# Fitting a nanobody to a DUF2203 family protein

The target, a DUF2203 family protein from Paenibacillus, offers a site where helices meet strands and loops. Hydrophobic side chains lie among lysines, arginines and acidic residues, so a binder must cover oily surface while accommodating the charges around it.

Target sequence: MNRRFFTPREANELLPFIREDIVRLQKTKREFVEIALKLREMRITHEQASKEPPEDDLFQMEASMEFLQMEAKTLSDSIRLKGAELKDVDHGLVDFPARINGEEVLLCWKQGEERIEFYHGRDDGFRGRRPIPEGLE

Starting nanobody (VHH): QVQLVESGGGLVRPGGSLRLSCAASGSNFILYAMGWYRQAPGKQRELVARINLEGSIDYADSVKGRFTISRDNAKNAVYLQMNSLKPEDTAVYYCNARDEYLPDFQYWGQGTQVTVSS

In silico complex, binder last:
């Protein structure tokens, strides 16, 4: 049972750790994408030359991609175990379950924001977010 | 946030051809594996074709040799050329974008109907 409800203060206290996890996810994602694009380029080049790419190079690159996917799962699970909901790696969007006036909502953070100051309903998303009411935490 | 819009569905006779298109917006298209899935009434959604980020392509056995997936990164589009269509290909076809790094992050279009009938 990993469902947790945050006050704004609790979510902001967790934010430095979430921020670090996001940066690590973004870094390893860049590494993964770089390898994948190199593999794509190799496939195009060898297809044009009508020969197979070197098998050992392909295995090493594919193994590296699999390793990075395992790291991604570990980092995403770490965020989930803290009670947060990772919504977008590239833009650094993270939600924190909360209750405001008895209603279940999501406190919303986007990378680059110094603190968590917005919330939205589960179906409203980032575009529908509103300022957290004054006096809450 | 990736938004996907399919087009190109319709009614075609057996043996005919259709070309499905999927327009993607709202994020870096090149960073996703792009694919086509289909769902016939009363059946589970199944993979038809996927072009992975690294360029490899997966086809369902039932469509190999008849369907071709391609992507145009400049237009943020993915296509499914469907040849030698059979009544068994009748389904709603969905465009899918999947983050290969974190596969739980994926997006679906609304679907386009393909009907193959005499």
């Amino acid at each position: 049972m990993n469902r947790r409800f945050f006050t704004p203060r609790e979510a902001n206290e967790l934010l430095p750790f979430i921020r670090e996890d996001i940066v690590r996810l973004q870094k390893t994602k860049r590494e993964f994408v770089e390898i994948a694009l190199k593999l794509r380029e190799m496939r195009i080049t060898h297809e044009q030359a009508s020969k197979e790419p070197p098998e050992d190079d392909l295995f090493q690159m594919e193994a590296s991609m699999e390793f990075l996917q395992m790291e991604a799962k570990t980092l995403s699970d770490s965020i989930r175990l803290k009670g947060a909901e990772l919504k977008d790696v590239d833009h650094g969007l993270v939600d924190f379950p909360a209750r405001i006036n008895g209603e279940e909502v999501l406190l919303c953070w986007k990378q680059g924001e110094e603190r968590i100051e917005f919330y939205h309903g589960r179906d409203d998303g980032f575009r529908g977010r509103r300022p957290i009411p004054e006096g809450l935490e | 946030q990736v938004q996907l819009v399919e087009s190109g569905g319709g009614l075609v006779r057996p043996g005919g051809s259709l070309r499905l298109s999927c327009a993607a917006s709202g994020s870096n298209f090149i960073l996703y594996a792009m694919g086509w899935y289909r769902q016939a009434p009363g059946k589970q959604r199944e993979l038809v074709a996927r072009i992975n980020l690294e360029g490899s392509i997966d086809y369902a056995d039932s469509v190999k040799g008849r369907f071709t997936i391609s992507r145009d990164n400049a237009k943020n589009a993915v296509y499914l050329q469907m040849n030698s269509l059979k009544p068994e290909d009748t389904a709603v076809y969905y465009c899918n974008a999947r983050d290969e790094y974190l596969p739980d992050f994926q997006y679906w279009g609304q679907g386009t109907q393909v009907t193959v009938s005499s």

Nothing here is measured: all structures and effects on binding come from a structure prediction model. Residues are numbered sequentially along each chain, not by an antibody scheme. Each mutant is built on and compared with the current lead, initially the starting nanobody.

## L53K

The binder's Leu53, in CDR2, rests on Val33 and Ala36 of a target helix. The predicted result of L53K is a major setback. The model finds no reliable pose, plausibly because a charged amine is costly to bury against nonpolar side chains.

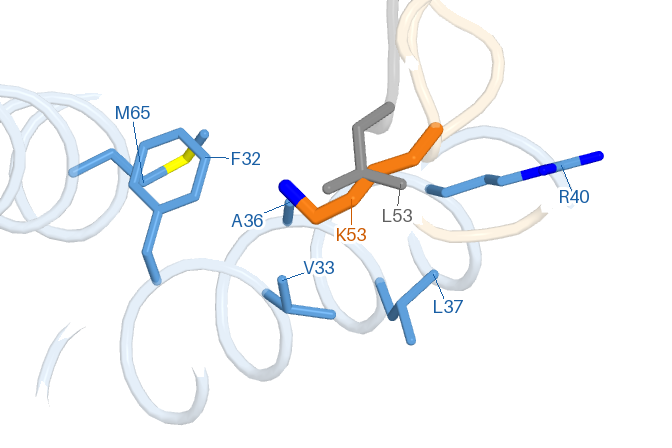
L53K laid onto the earlier pose near target Val33, Ala36 and Leu37, with the old side chain gray, the new one orange and target residues blue. These views use one predicted model apiece and draw its polar contacts as dashes; the description keeps to bonds found in a majority of the models.

## D99N

Asp99, in CDR3, forms a salt bridge with target Lys29. Carrying D99N, the modelled complex appears about as stable as the current lead. The neutral amide makes no lasting contact and the binder sits differently, so the tie does not show that the bridge is dispensable in the original pose.

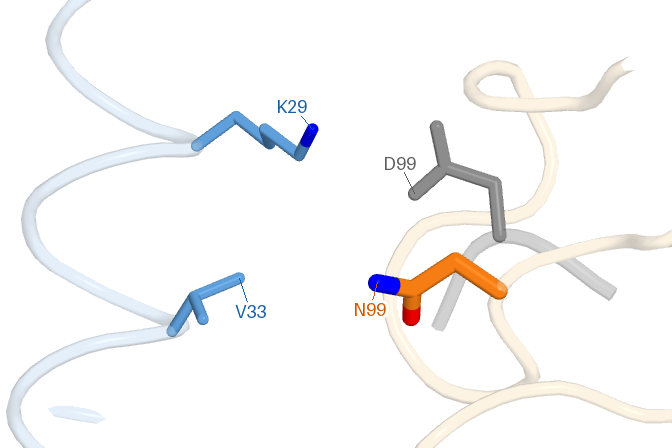
D99N with target Lys29 and Val33.

## E54W

Glu54, in CDR2, lies against target Ala36 and Leu39, and its backbone hydrogen-bonds to that of Arg40. Swap in E54W and the binder is predicted to bind much like the current lead. The indole reaches target Leu39, Arg43 and Met65, and binder Ser27 bonds to target Asp90, but binder Leu53 loses its packing. Gains and losses may cancel.

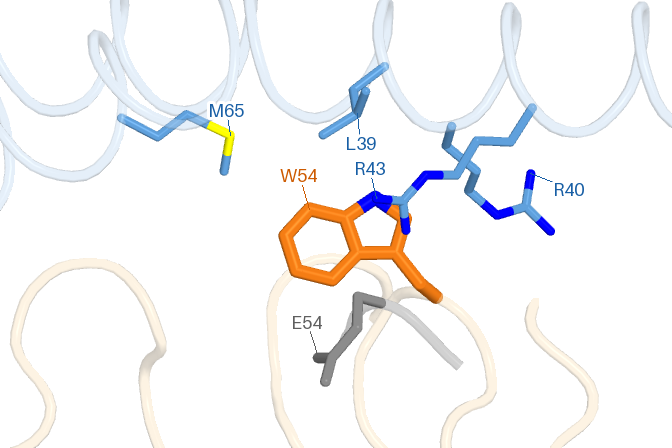
E54W with target Leu39, Arg40, Arg43 and Met65, the old binder laid onto the new pose.

## L53V

This mutation shortens the leucine that covers target Val33 and Ala36. The model estimates that L53V leaves binding essentially unchanged. Valine only grazes target Ala36, Leu37 and Arg40, suggesting that staying small and nonpolar matters more here than tight packing.

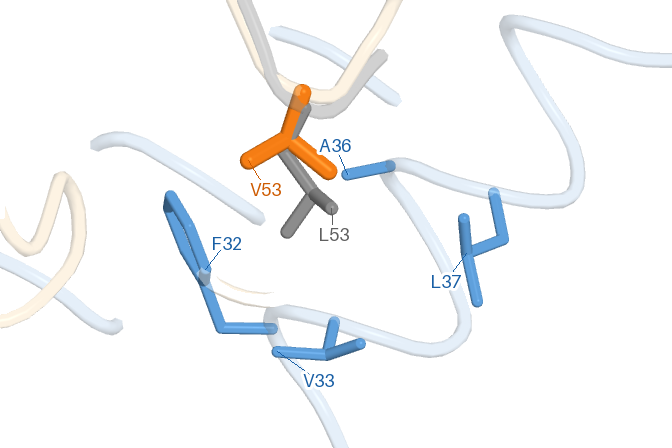
L53V with target Val33, Ala36 and Leu37.

## L102F

Leu102, in CDR3, sits against target Ala72. The computed verdict on L102F is a loss. No dependable pose emerges; a rigid ring may not fit where the branched chain does.

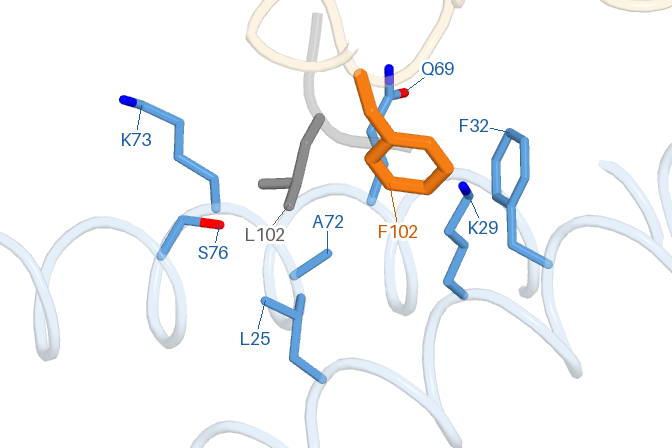
L102F with target Leu25, Ala72, Lys73 and Ser76.

## D99G

Glycine removes the side chain that pairs Asp99 with target Lys29. With D99G, predicted binding deteriorates sharply, and the binder has no convincing placement. Since asparagine is tolerated, lost charge alone is an unlikely cause; glycine may also make CDR3 too flexible.

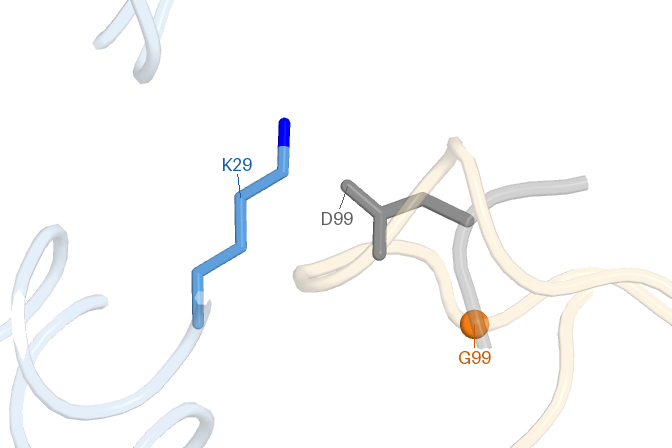
D99G with target Lys29.

## L102W

Tryptophan puts a double ring where binder Leu102 meets target Ala72. In the model, L102W amounts to a severe setback. Again no trustworthy pose appears, consistent with limited room for aromatic bulk.

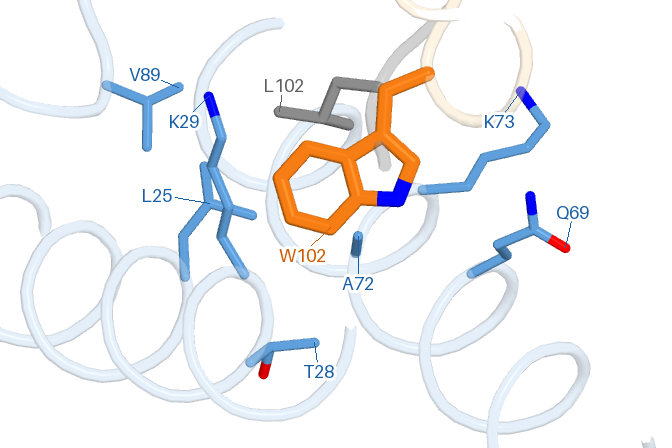
L102W with target Leu25, Ala72, Lys73 and Val89.

## F105L

Phe105, in CDR3, leans on Leu86 and Lys87 of a target strand. Carrying F105L, the modelled complex appears more stable, and this mutant becomes the current lead.

Leucine keeps both contacts. Elsewhere, binder Gly26 hydrogen-bonds to target His91, Tyr107 bonds to the backbone of target Lys87, and Leu102 reaches target Ser76. Binder Arg71 also no longer sits near the like charge of target Arg40. The smaller side chain probably lets the whole binder settle better.

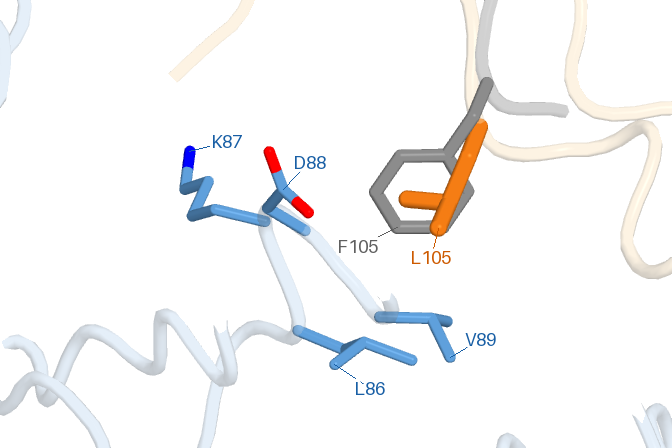
F105L with target Leu86, Lys87, Asp88 and Val89.

## L102A

Binder Leu102 now touches both Ala72 and Ser76 of the target. Swap in L102A and the predicted binding is far weaker. Alanine merely brushes target Val89, and a new salt bridge from binder Glu54 to target Arg43 does not compensate. With larger and smaller replacements both losing, leucine seems well matched to this space.

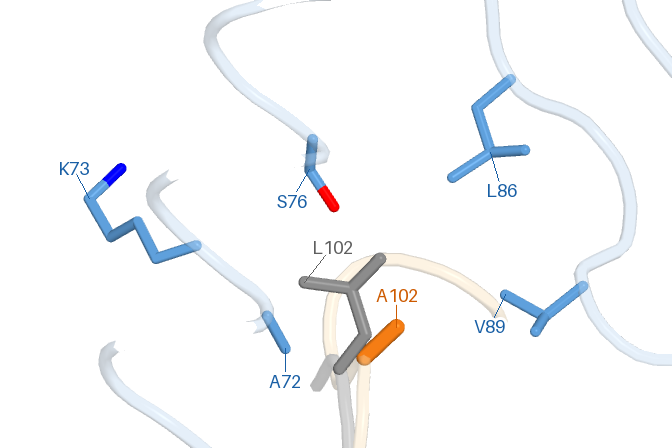
L102A with target Ala72, Ser76 and Val89.

## D99W

Here a large aromatic replaces the aspartate paired with target Lys29. The model estimates that D99W greatly diminishes binding, and it cannot place the binder with confidence. Taken with the asparagine and glycine mutants, this suggests a need for a compact polar side chain.

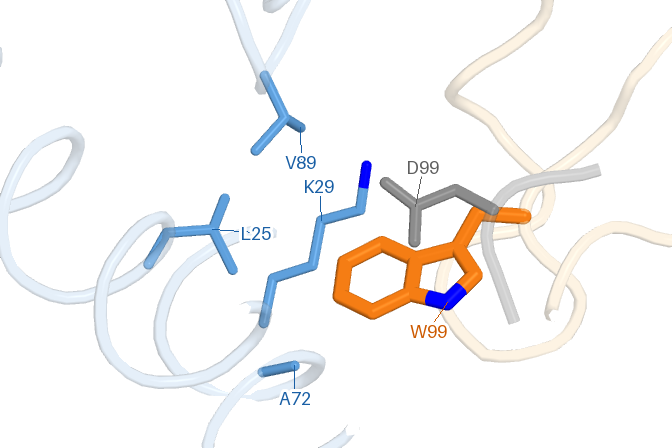
D99W with target Leu25, Lys29, Ala72 and Val89.

## Y101F

Tyr101, in CDR3, nestles among target Leu25, Thr28, Lys29, Phe32 and Ala72, hydrogen-bonding to Thr28 and the Leu25 backbone. The computed verdict on Y101F is neutral. Phenylalanine keeps the packing without either bond, so the hydroxyl apparently adds little, perhaps because its bonds only repay the cost of leaving water.

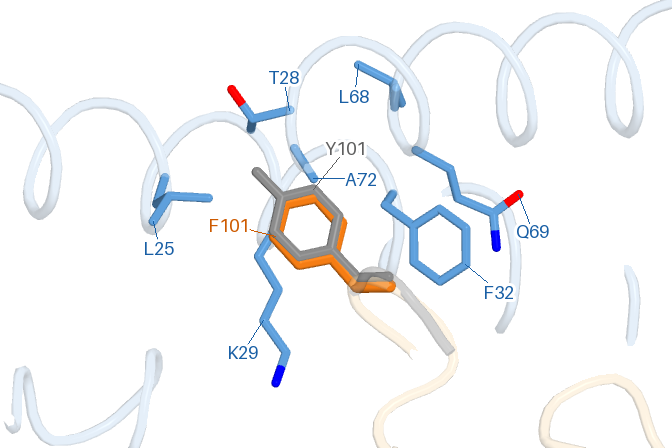
Y101F with target Leu25, Thr28, Lys29, Phe32 and Ala72.

## Y101I

Isoleucine replaces the same tyrosine, removing both its hydroxyl and the ring that lies between the target's helices. With Y101I, predicted binding improves, and the mutation joins F105L in the current lead.

Ile101 retains target Thr28, Lys29, Phe32 and Ala72 and adds Leu68 and Gln69. Binder Leu102 takes over the contact with target Leu25, while Asp99 packs against target Lys29, though it also nears the like charge of Asp90. A branched aliphatic shape probably fits this groove better than either ring.

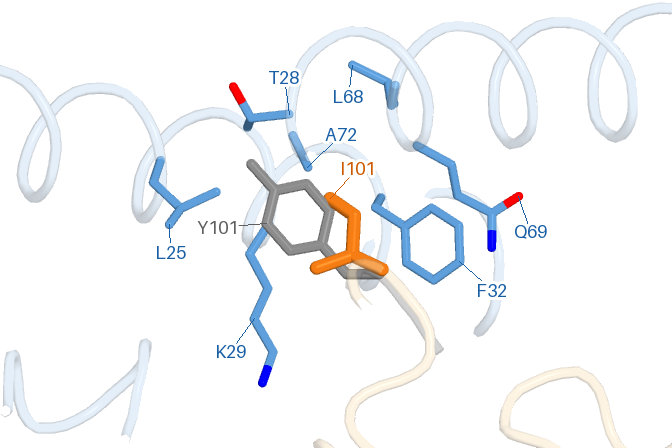
Y101I with target Thr28, Lys29, Phe32, Leu68, Gln69 and Ala72.

## E54R

In the current lead, Glu54 touches target Ala36 and Leu39. The prediction for E54R is an improvement, so it is carried forward too.

Arginine keeps both contacts and extends to target Met65. No new salt bridge appears, so its long, flexible chain may be what helps. Tryptophan also reaches Met65, on an earlier lead, but gives up Ala36 and disturbs the neighboring Leu53.

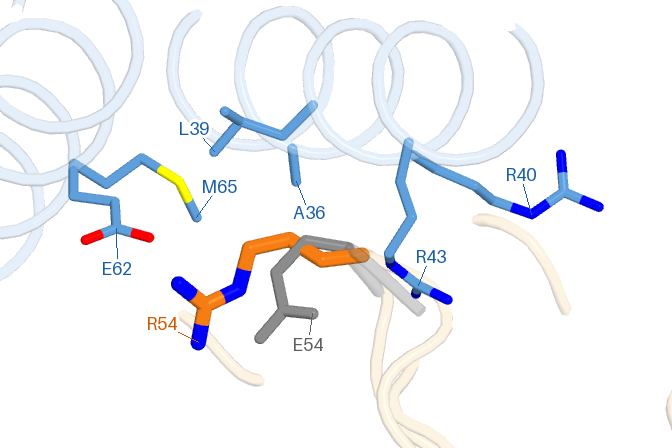
E54R with target Ala36, Leu39, Glu62 and Met65.

## Y32H

Tyr32, in CDR1, hydrogen-bonds to Asp90 in a target loop. Carrying Y32H, the modelled complex appears less stable than the current lead. Histidine makes only glancing contact with target Lys29 and Asp90, probably being too short to keep the bond. Binder Tyr107 gains a bond to target Asp88, but Gln1 leaves target Leu93.

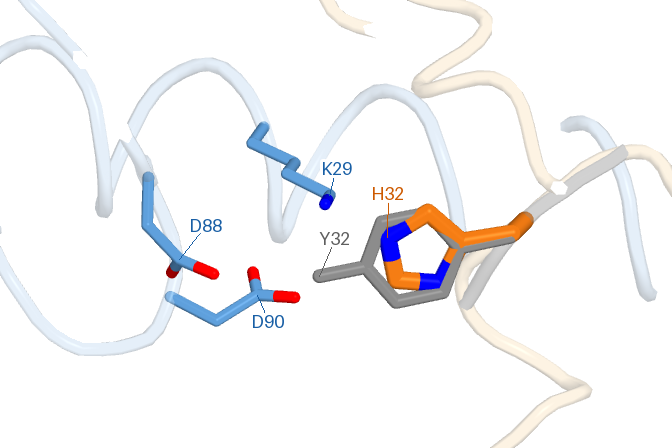
Y32H with target Lys29, Asp88 and Asp90.

## I30T

Ile30, in CDR1, rests on target Leu37. Swap in I30T and predicted binding stays about the same. Threonine scarcely reaches target Val33, while the backbone of binder Leu31 gains a hydrogen bond to target Lys29. The Leu37 contact seems expendable.

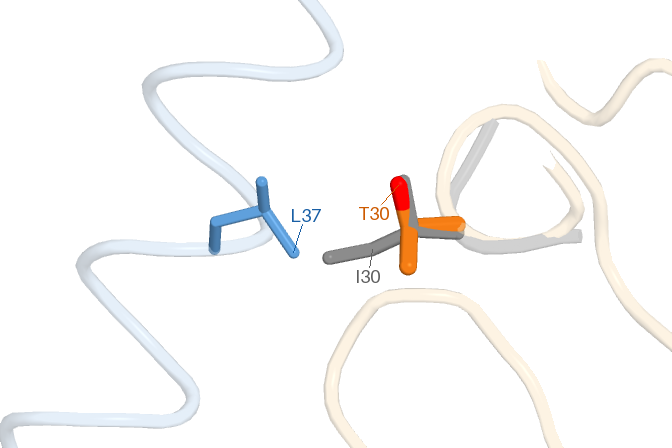
I30T with target Leu37.

## L53F

By now, binder Leu53 lies against target Phe32 and Ala36. The model estimates that L53F reduces binding substantially. The ring touches target Ala36 and Met65, but binder Arg54 loses Ala36 and approaches the like charge of target Arg43. Binder Ile30 and Gln1 also lose their packing. Despite some new CDR1 contacts, the extra bulk appears to push the binder out of its fit.

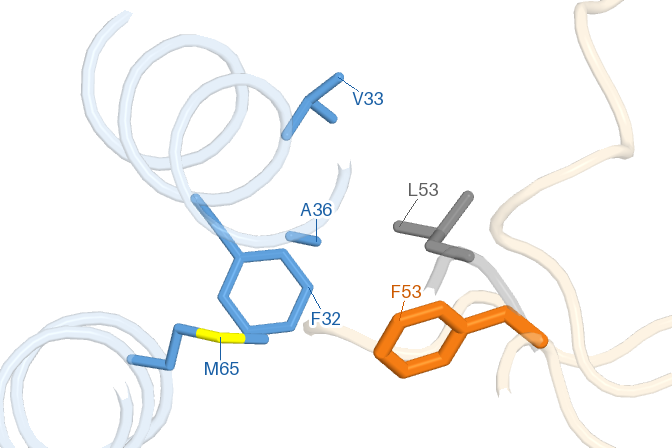
L53F with target Phe32, Ala36 and Met65.

## G55Y

Gly55, in CDR2, hydrogen-bonds through its backbone to target Arg43. The computed verdict on G55Y is a loss. Tyrosine lies against target Arg40 and binder Leu31 reaches target Asp90, but the Arg43 bond disappears. That bond may require a backbone shape that glycine adopts more easily.

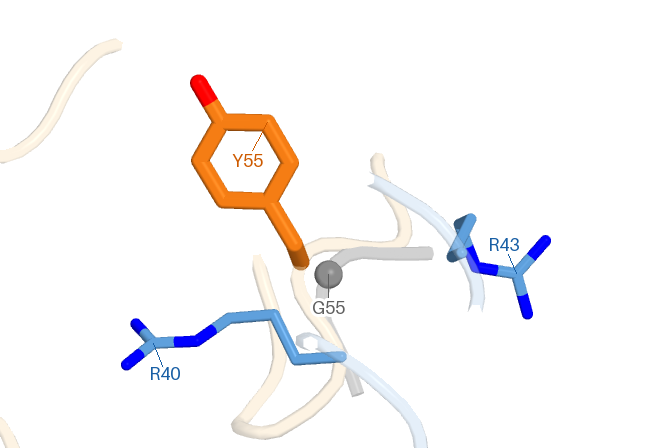
G55Y with target Arg40 and Arg43.

## I30M

Methionine offers a longer, unbranched chain where binder Ile30 meets target Leu37. With I30M, predicted binding holds steady, and the current lead stays. Methionine only skims target Val33 and Leu37, again suggesting that this position contributes little.

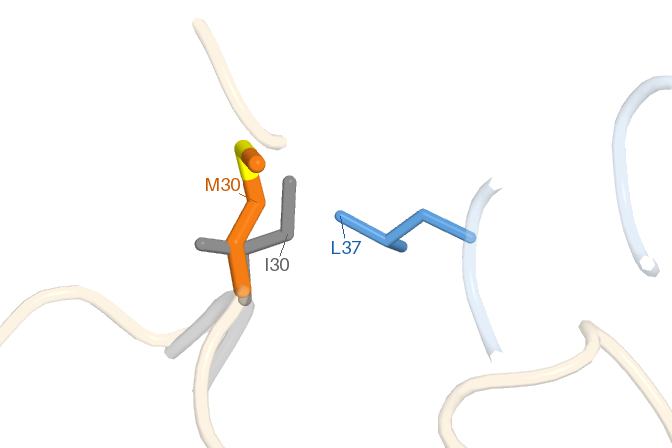
I30M with target Leu37.

## The final design

The best design is F105L+Y101I+E54R. It is predicted to bind far better than the starting nanobody, with a confidently modelled interface.

Final sequence: QVQLVESGGGLVRPGGSLRLSCAASGSNFILYAMGWYRQAPGKQRELVARINLRGSIDYADSVKGRFTISRDNAKNAVYLQMNSLKPEDTAVYYCNARDEILPDLQYWGQGTQVTVSS

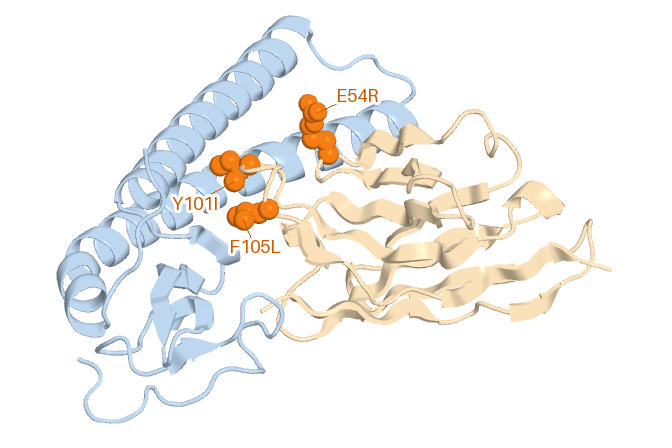
The final complex, with the target pale blue, the binder pale orange and the side chains changed by F105L+Y101I+E54R as orange spheres.

## What this target wants

The predictions favor branched aliphatic side chains along CDR3: Ile101 in the groove around target Phe32 and Ala72, Leu102 against target Leu25, Ala72 and Ser76, and Leu105 on target Leu86 and Lys87. In CDR2, they favor a modest nonpolar residue at 53, beside target Ala36, and a long, flexible arginine at 54 that reaches target Met65.

Around this core, they favor keeping a compact polar residue at 99, where aspartate pairs with target Lys29, along with Tyr32 for target Asp90 and Gly55 for target Arg43. Binder position 30 tolerates both replacements tried.

The choices to avoid, by these predictions, are lysine or phenylalanine at 53, glycine or tryptophan at 99, alanine or an aromatic ring at 102, histidine at 32 and tyrosine at 55. In the model, this site rewards a matching shape more than added bulk.